The target is the head-tail adaptor protein from Streptomycetaceae.

Target sequence: MTLHYTQTVVLLRAPFITDRYGNTTSDRDWDRSTRTTVRRVSVQPDTSAEDTGDRPVVVTGWRLVTRTGVDLDLAPGDRVVALGRVLDVDGDVARWTLGGRHHHTEARLKEVSG

Starting binder sequence: DLPPSFDNLTDEEEFLTHQMVKFYNEEMLGKDFSLKKIDSIVKDFIKYLKRENPKVEPDEKLIKKILKIFIDFVNQ

Predicted starting complex, target first:
């Protein structure tokens, strides 16, 4: 089984940049990011598109998974420092529920676009 | 309150429980999710598990064991 909750990650959230007219832009100021250290999570390669033919397996992203009962202060547009990398949160953060209560949280991560 | 059976799960059991939560929310809401239907639910879950996790080899005995606990929890 591949889900080992042994990793420590850092969650990064940056404020939006305000232009010289006081307007909030869509760009983020990563020099002013807040950092939150979270222990005992799992970050695994996301291989859902794995090709079993003659071509090599290509890792297209990662999946961050919490233990049962653990949530994360994480949202689209945030970043995660994991596996010696800085990664973007890819899309929505999945907060799975059971019986109307939070069960665990998952997030897809991708390389920072550049 | 969390059910006591979820406190001492192995990594495989925790993985299966996470998949069961997703399966229940995505496919089983509004359906008969009871021990009376255990054999059909096991089959449906294994189909879901293979679709979402192509590399996983299902352990049907373990899956049935954990699903019974999960179904009991959901129906509390």
């Amino acid at each position: 089984m591949t889900l080992h909750y042994t990793q420590t990650v850092v969650l990064l959230r940056a404020p939006f940049i305000t232009d010289r007219y006081g307007n909030t832009t869509s760009d983020r100021d990563w020099d002013r990011s807040t950092r939150t250290t979270v222990r005992r999570v799992s970050v695994q390669p996301d291989t859902s598109a794995e090709d079993t033919g003659d071509r090599p397996v290509v890792v297209t992203g990662w999946r961050l998974v919490t233990r049962t009962g653990v949530d994360l202060d994480l949202a689209p547009g945030d970043r995660v420092v994991a596996l010696g990398r800085v990664l973007d949160v890819d899309g929505d953060v999945a907060r799975w529920t059971l019986g109307g209560r939070h069960h665990h949280t998952e997030a897809r991560l991708k390389e920072v676009s550049g | 309150d969390l059910p006591p059976s979820f406190d001492n799960l192995t990594d495989e059991e925790e993985f299966l429980t996470h998949q069961m939560v997703k399966f229940y929310n995505e496919e089983m809401l509004g359906k008969d999710f009871s021990l009376k239907k255990i054999d059909s639910i096991v089959k449906d879950f294994i189909k879901y598990l293979k679709r979402e996790n192509p590399k996983v080899e299902p352990d049907e005995k373990l899956i049935k064991k954990i699903l019974k606990i999960f179904i009991d929890f959901v129906n509390q």

Every structure and binding outcome described here comes from computation, and none has been measured.

We begin with two binder edits, D to S at position 1 and E to Q at position 26, which together are likely an improvement. Loop position 1 has no stable contact with the target in either form. Position 26, in helix 1, rests against the target's W96 before and after, and a neutral amide may suit that aromatic neighbour better than a charge does. The binder's E14 and H18 also gain packing against the target's R67. We cannot divide the credit, and both edits enter the running best.

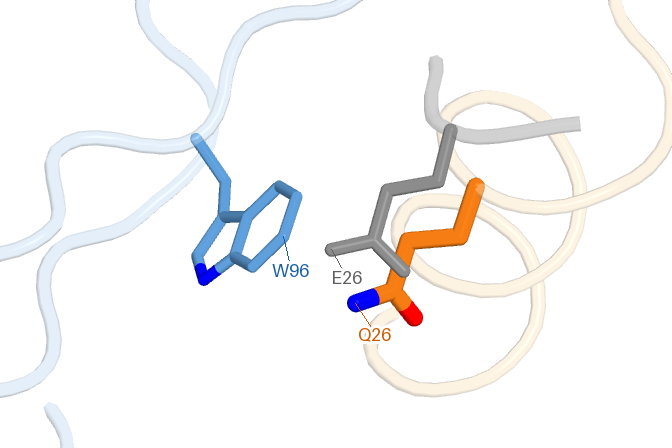
E to Q at position 26 beside the target's W96, with the old side chain in gray, the new one in orange and target residues in blue. In every panel, a dashed line is a polar contact in that particular model; a bond that most other predictions lack is treated as absent in the text.

According to the prediction, the variant with T to Q at position 17 binds better than the running best. Threonine, in helix 1, only grazes the target's H103, whereas glutamine lies against it and forms a hydrogen bond. The longer side chain presumably brings a polar group within reach of the ring. This edit is carried forward.

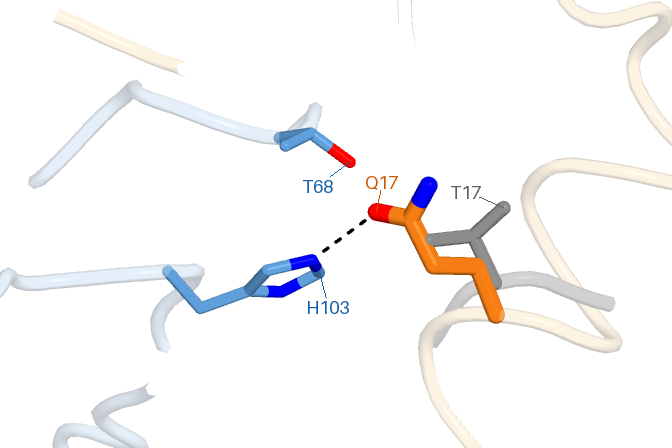
T to Q at position 17, with the target's T68 and H103.

With F to I at position 15 and Q to N at position 26, the binder's hold is expected to loosen sharply. Isoleucine keeps phenylalanine's contact with the target's L3 and adds Y5, but the shorter asparagine nearly loses the target's W96. Removing an aromatic ring and shortening an amide could each cost packing along helix 1. Neither edit is kept.

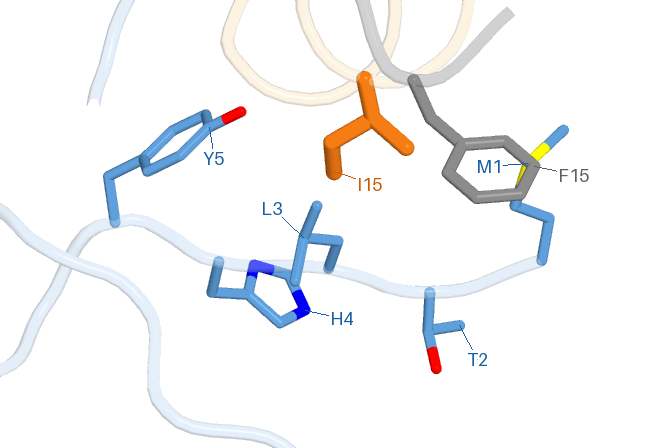
F to I at position 15, with target residues M1 through Y5.

Here's the takeaway for K to A at position 22: predicted binding deteriorates severely. This helix 1 lysine lies against the target's W96 and E106 and forms a salt bridge with the latter, despite the target's positive R63 nearby. With alanine, the binder cannot be placed reliably on the target, probably because a methyl group supplies neither the reach nor the charge. Lysine stays.

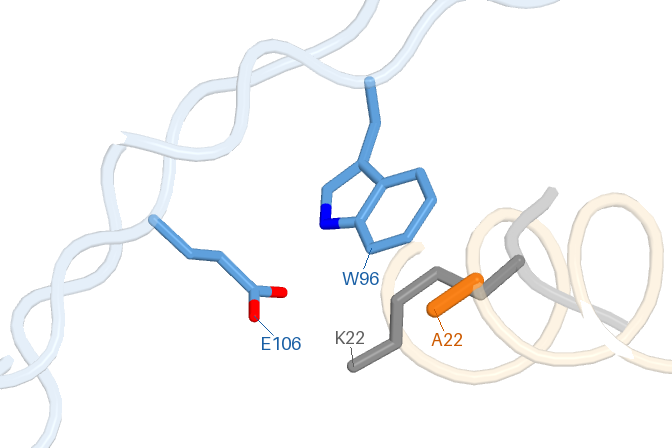
K to A at position 22, with the target's W96 and E106.

Next comes E to N at position 14. Predicted verdict: a large loss. Glutamate, in helix 1, touches the target's Y5, pairs with the charge of R67 and hydrogen bonds to both the backbone and side chain of T68. Asparagine preserves the Y5 and T68 contacts and lies against R67, but cannot form the salt bridge. We infer that the negative charge matters, and glutamate remains.

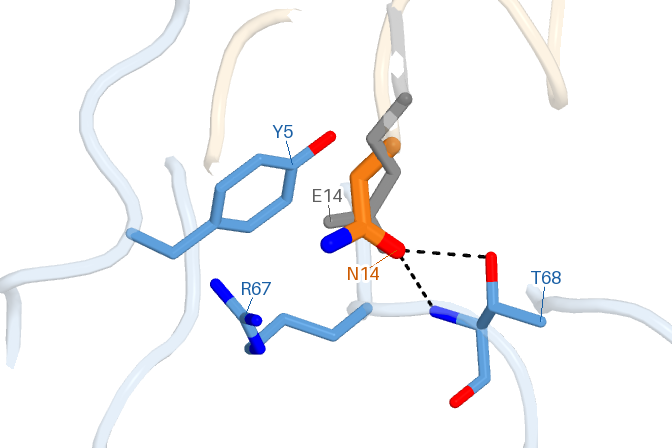
E to N at position 14, with the target's Y5, R67 and T68.

Combining F to R at position 6 with K to F at position 22 is likely a major setback. Beforehand, the binder's loop residue F6 brushes the target's L98, and K22 pairs with the target's E106. Afterwards there is no trustworthy bound arrangement to inspect. Loss of that charge pair would fit the alanine result, though arginine near a hydrophobic side chain may also contribute. Both edits are dropped.

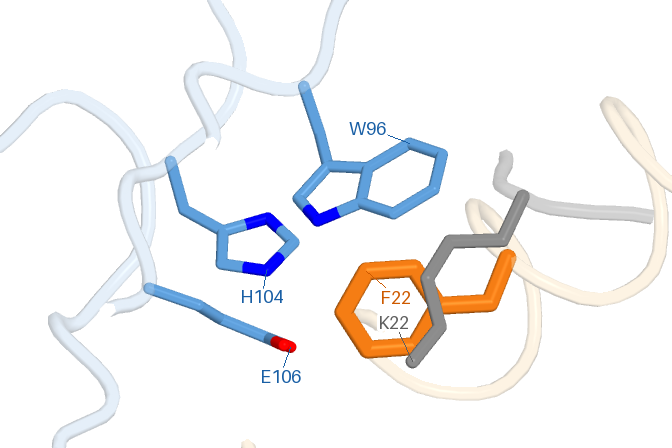
K to F at position 22, with the target's W96, H104 and E106.

The variant with V to S at position 21 and V to M at position 56 is predicted to bind far worse than the running best. The binder's V21, in helix 1, sits against the target's H103, and its loop residue V56 meets the target's M1. The variant's placement is too uncertain to read contacts from. Serine may offer too little nonpolar surface, but methionine's share is unknown. Both valines stay.

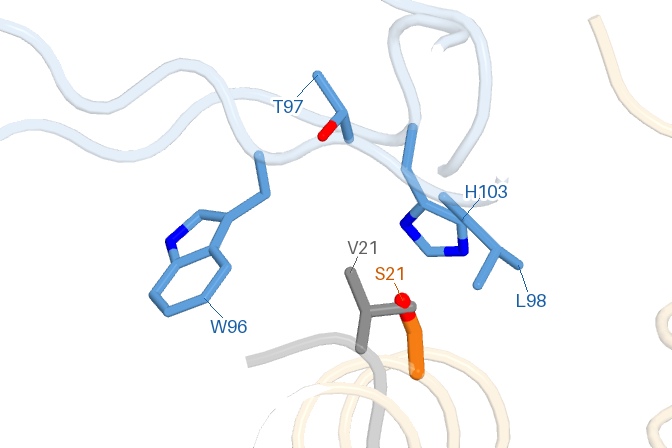
V to S at position 21, with the target's W96, T97, L98 and H103.

With N to D at position 53, the binder's modelled hold stays about the same. This loop residue skims the target's R63 as asparagine and the target's M1 as aspartate. The new charge finds no salt bridge, consistent with a position at the fringe of the interface. The running best is unchanged.

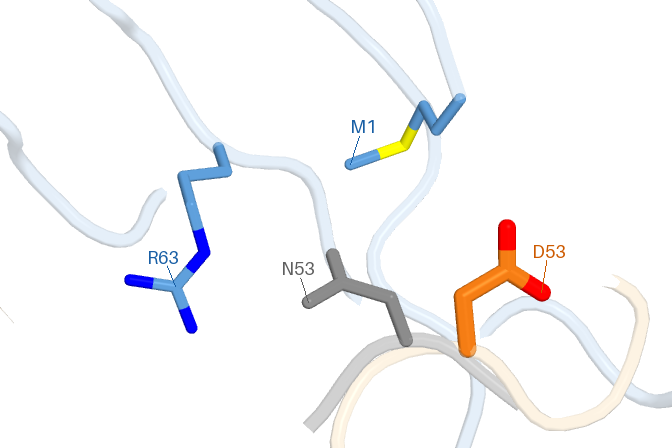
N to D at position 53, with the target's M1 and R63.

For E to K at position 12, the takeaway is that predicted binding holds steady. Glutamate makes only glancing contact with the target's M1 and T2, and lysine with T2 alone. Although it belongs to helix 1, this position seems too lightly engaged for a charge reversal to matter. The edit is not retained.

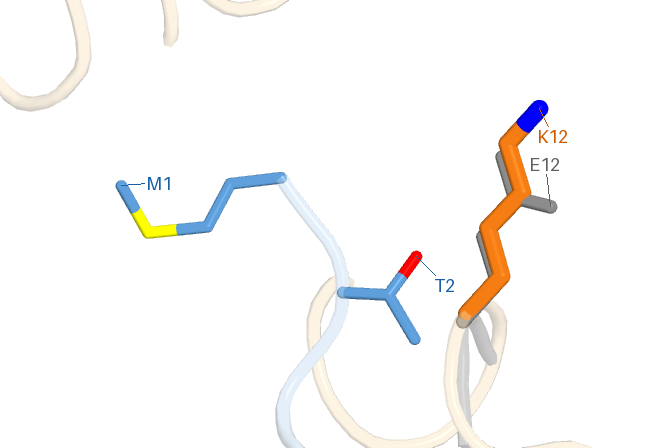
E to K at position 12, with the target's M1 and T2.

Now take K to M at position 22. Computed verdict: a loss. Methionine still lies against the target's W96 and E106 and also reaches H104, but it has no charge to pair with E106. The penalty is milder than with alanine, which suggests that a long, flexible chain does part of lysine's job and the salt bridge adds to it. Lysine remains.

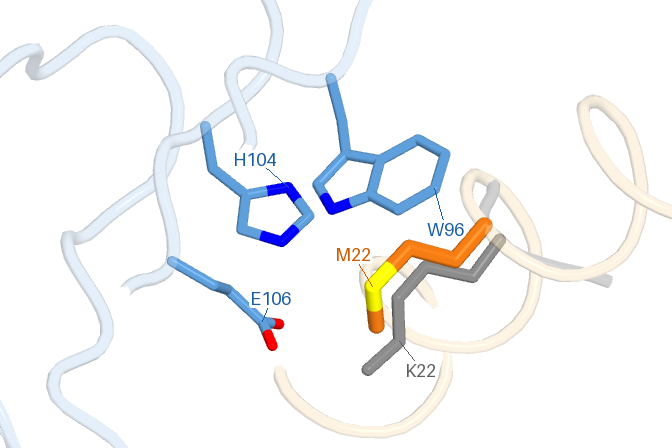
K to M at position 22, with the target's W96, H104 and E106.

Pairing D to L at position 7 with F to V at position 70 is likely an improvement. In the loop, aspartate has no lasting target contact, while leucine settles against the target's T68. In helix 3, the smaller valine keeps contact with the target's L98. The binder's F6, Y24 and F73 also gain packing on the target's H103, L98 and R101, respectively. The nonpolar surfaces may fit together more closely, though either edit could be responsible. Both join the running best.

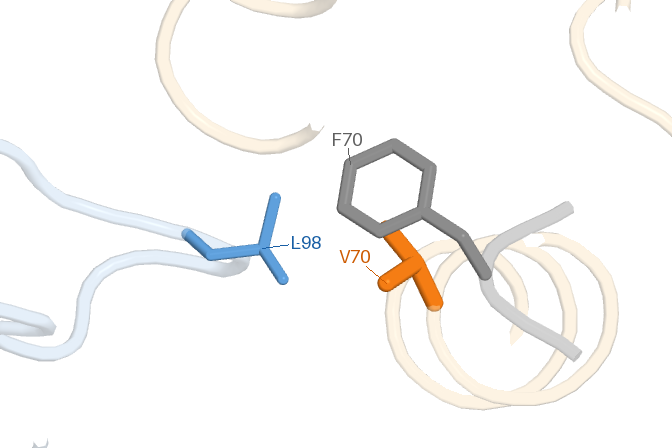
F to V at position 70, with the target's L98.

According to the prediction, the variant with K to R at position 22 and Y to F at position 24 binds worse than the running best. Arginine retains the contact with the target's W96 and the salt bridge to E106, but brings its charge close to the target's R63. Phenylalanine, also in helix 1, meets the target's L98 as tyrosine does. Charge repulsion or the missing hydroxyl could explain the decline, and neither edit is kept.

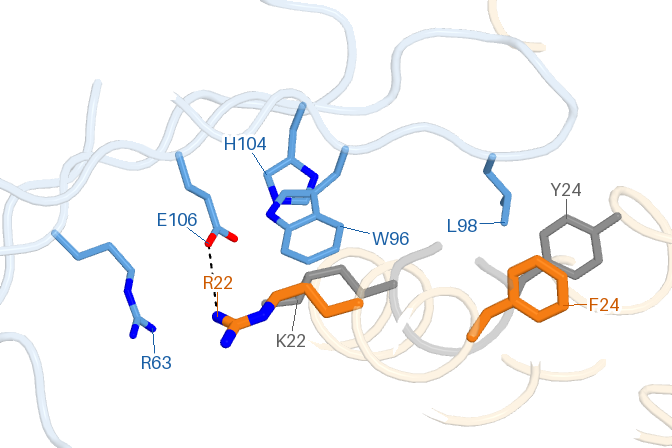
K to R at position 22 and Y to F at position 24, with the target's R63, W96, L98 and E106.

Given V to P at position 21 and V to Y at position 74, the binder's hold is expected to loosen greatly. Valine 21 now contacts the target's L98 and H103, and proline trades L98 for W96. In helix 3, tyrosine keeps valine's contact with the target's L98 and adds R101 and H103. Proline lacks a backbone hydrogen bond donor and may distort helix 1, while tyrosine may crowd its neighbours. The running best stands.

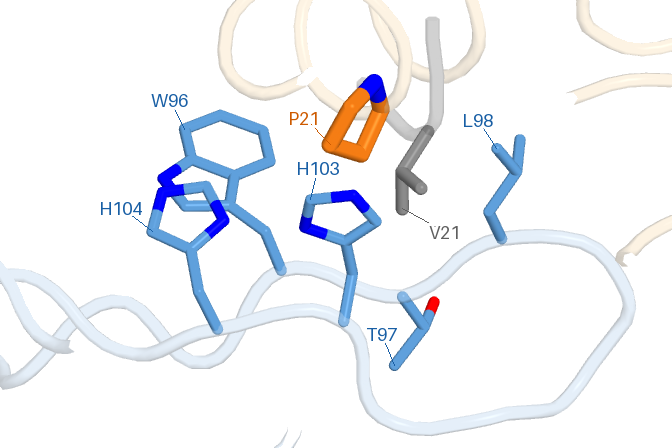
V to P at position 21, with the target's W96, L98 and H103.

The takeaway for V to T at position 42 is that computed binding hardly changes. This residue belongs to helix 2 and has no persistent target contact in either form. Threonine has much the same branched shape as valine, so the interface plausibly feels little difference. Valine is retained.

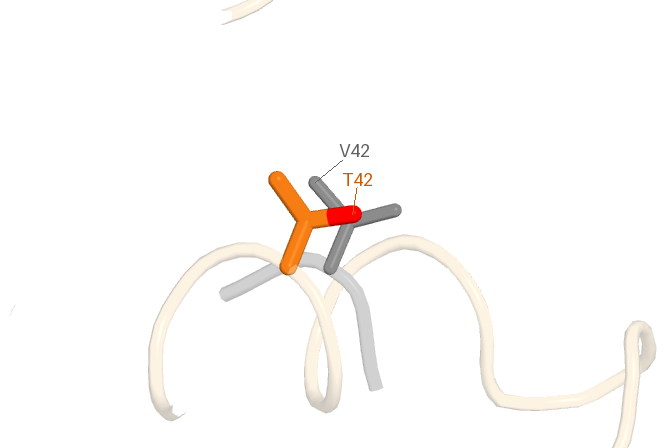
V to T at position 42, with no target residue near enough to draw.

Consider V to Y at position 21 with V to F at position 70. Predicted verdict: a heavy loss. Both valines touch the target's L98, with V21 also meeting H103, and the variant yields no dependable complex. Since earlier designs accommodate phenylalanine at position 70, suspicion falls on the bulky tyrosine, although this step does not isolate it. Both edits are discarded.

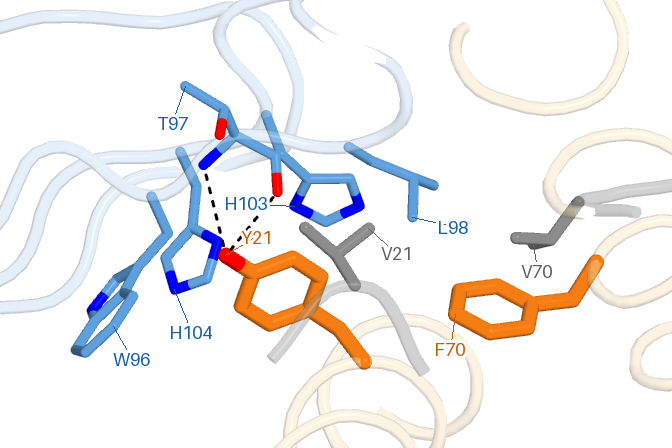
V to Y at position 21 and V to F at position 70, with the target's W96, L98 and H103.

Making E to K at position 14 together with N to G at position 53 is likely a serious setback. Lysine loses the salt bridge to the target's R67 and the hydrogen bonds to T68, leaving only faint contact with Y5 and T68. Position 53 has no stable target contact before or after. A positive charge facing arginine is the plausible cause, in line with the earlier asparagine at position 14, though glycine could also loosen its loop. Neither edit is carried forward.

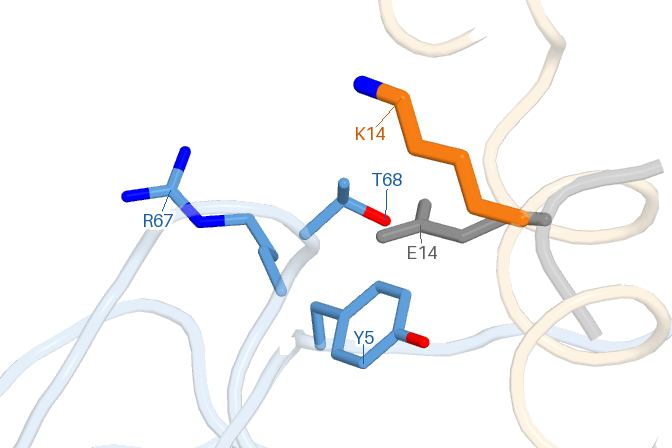
E to K at position 14, with the target's Y5, R67 and T68.

The variant with L to K at position 7 and V to L at position 21 is modelled as binding much worse than the running best. Lysine gives up the loop's contact with the target's T68. Leucine at position 21 keeps the target's L98 and H103 and adds W96, yet the binder's K22, Y24 and N25 lose packing on the target's E106, L98 and W96, respectively. The larger side chain may prop the helix away, but the two effects cannot be separated. Both edits are set aside.

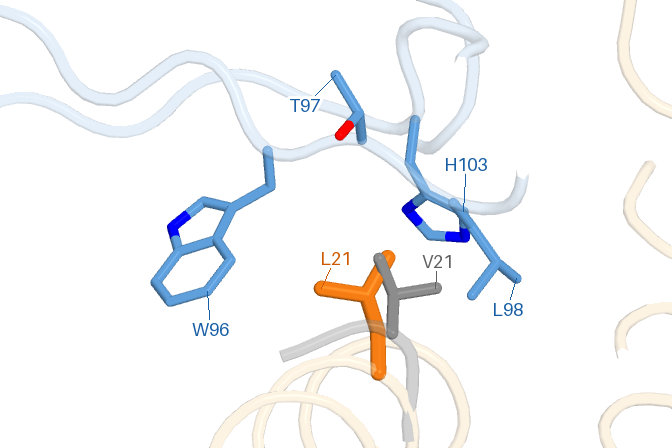
V to L at position 21, with the target's W96, T97, L98 and H103.

With V to E at position 21 and K to M at position 22, the binder's predicted hold weakens drastically. The binder adopts a different placement. Glutamate lies against the target's T36 and T37 and hydrogen bonds to T37, while methionine finds no regular partner. Putting a charge where valine meets the target's L98, while removing the salt bridge to its E106, probably makes the original site unfavourable. The running best is unchanged.

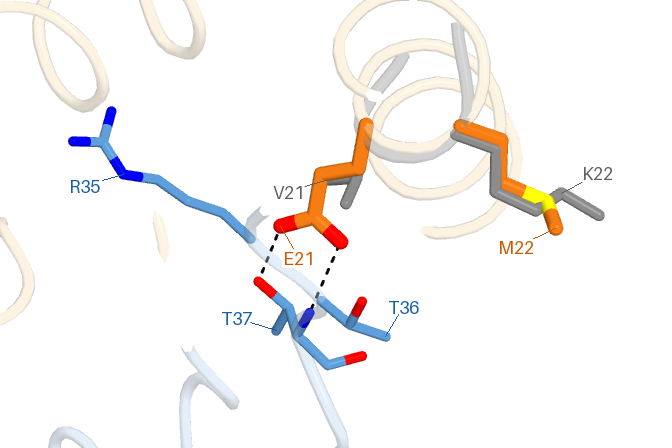
V to E at position 21 and K to M at position 22, with the old binder overlaid on the new placement beside the target's R35, T36 and T37.

Here's the takeaway for L to T at position 2: predicted binding deteriorates. This loop leucine rests on the target's H103, whereas threonine merely brushes the target's G69. The binder's L7 and F73 also lose their contacts with the target's T68 and R101, respectively. A larger nonpolar side chain seems to help seat this loop, so leucine stays.

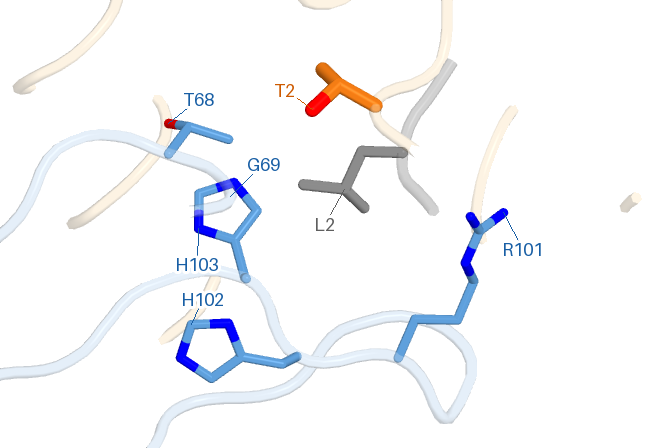
L to T at position 2, with the target's T68, G69, R101 and H103.

The best design of the series carries D to S at position 1, D to L at position 7, T to Q at position 17, E to Q at position 26 and F to V at position 70. It is predicted to bind far better than the starting design, and its interface is modelled with confidence.

Final binder sequence: SLPPSFLNLTDEEEFLQHQMVKFYNQEMLGKDFSLKKIDSIVKDFIKYLKRENPKVEPDEKLIKKILKIVIDFVNQ

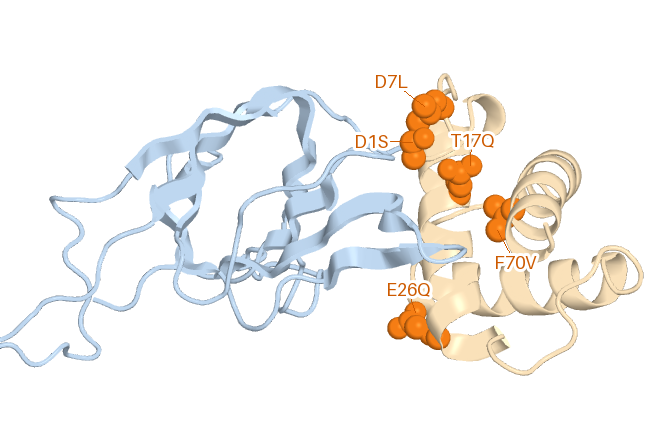
The whole final complex, with the target in pale blue, the binder in pale orange and side chains that differ from the start as orange spheres.

For this target, the predictions favor a binder whose helix 1 carries the interface with two opposite charges. Position 14 is best as glutamate, pairing with the target's R67 and hydrogen bonding to T68. Position 22 is best as lysine, lying along the target's W96 and pairing with E106. Between them, the predictions favor glutamine at position 17 to reach the target's H103, and a compact valine at position 21 against L98 and H103. Every replacement of that valine fares much worse, although each comes with a second edit.

Around this core, the favored design places F15 on the target's M1 and L3, H18 by its T68 and H104, and the neutral amides N25 and Q26 on its W96. The binder's F6, Y24, V70, F73 and V74 surround the target's L98 with nonpolar surface, while leucines at positions 2 and 7 rest the opening loop on the target's H103 and T68.

The predictions argue against removing either key charge, reversing the one at position 14, or swapping the leucine at position 2 for a small polar residue. They also caution against polar, bulky or helix-breaking residues at position 21. The edits tried alone at positions 12, 42 and 53, which have little or no target contact, make little predicted difference.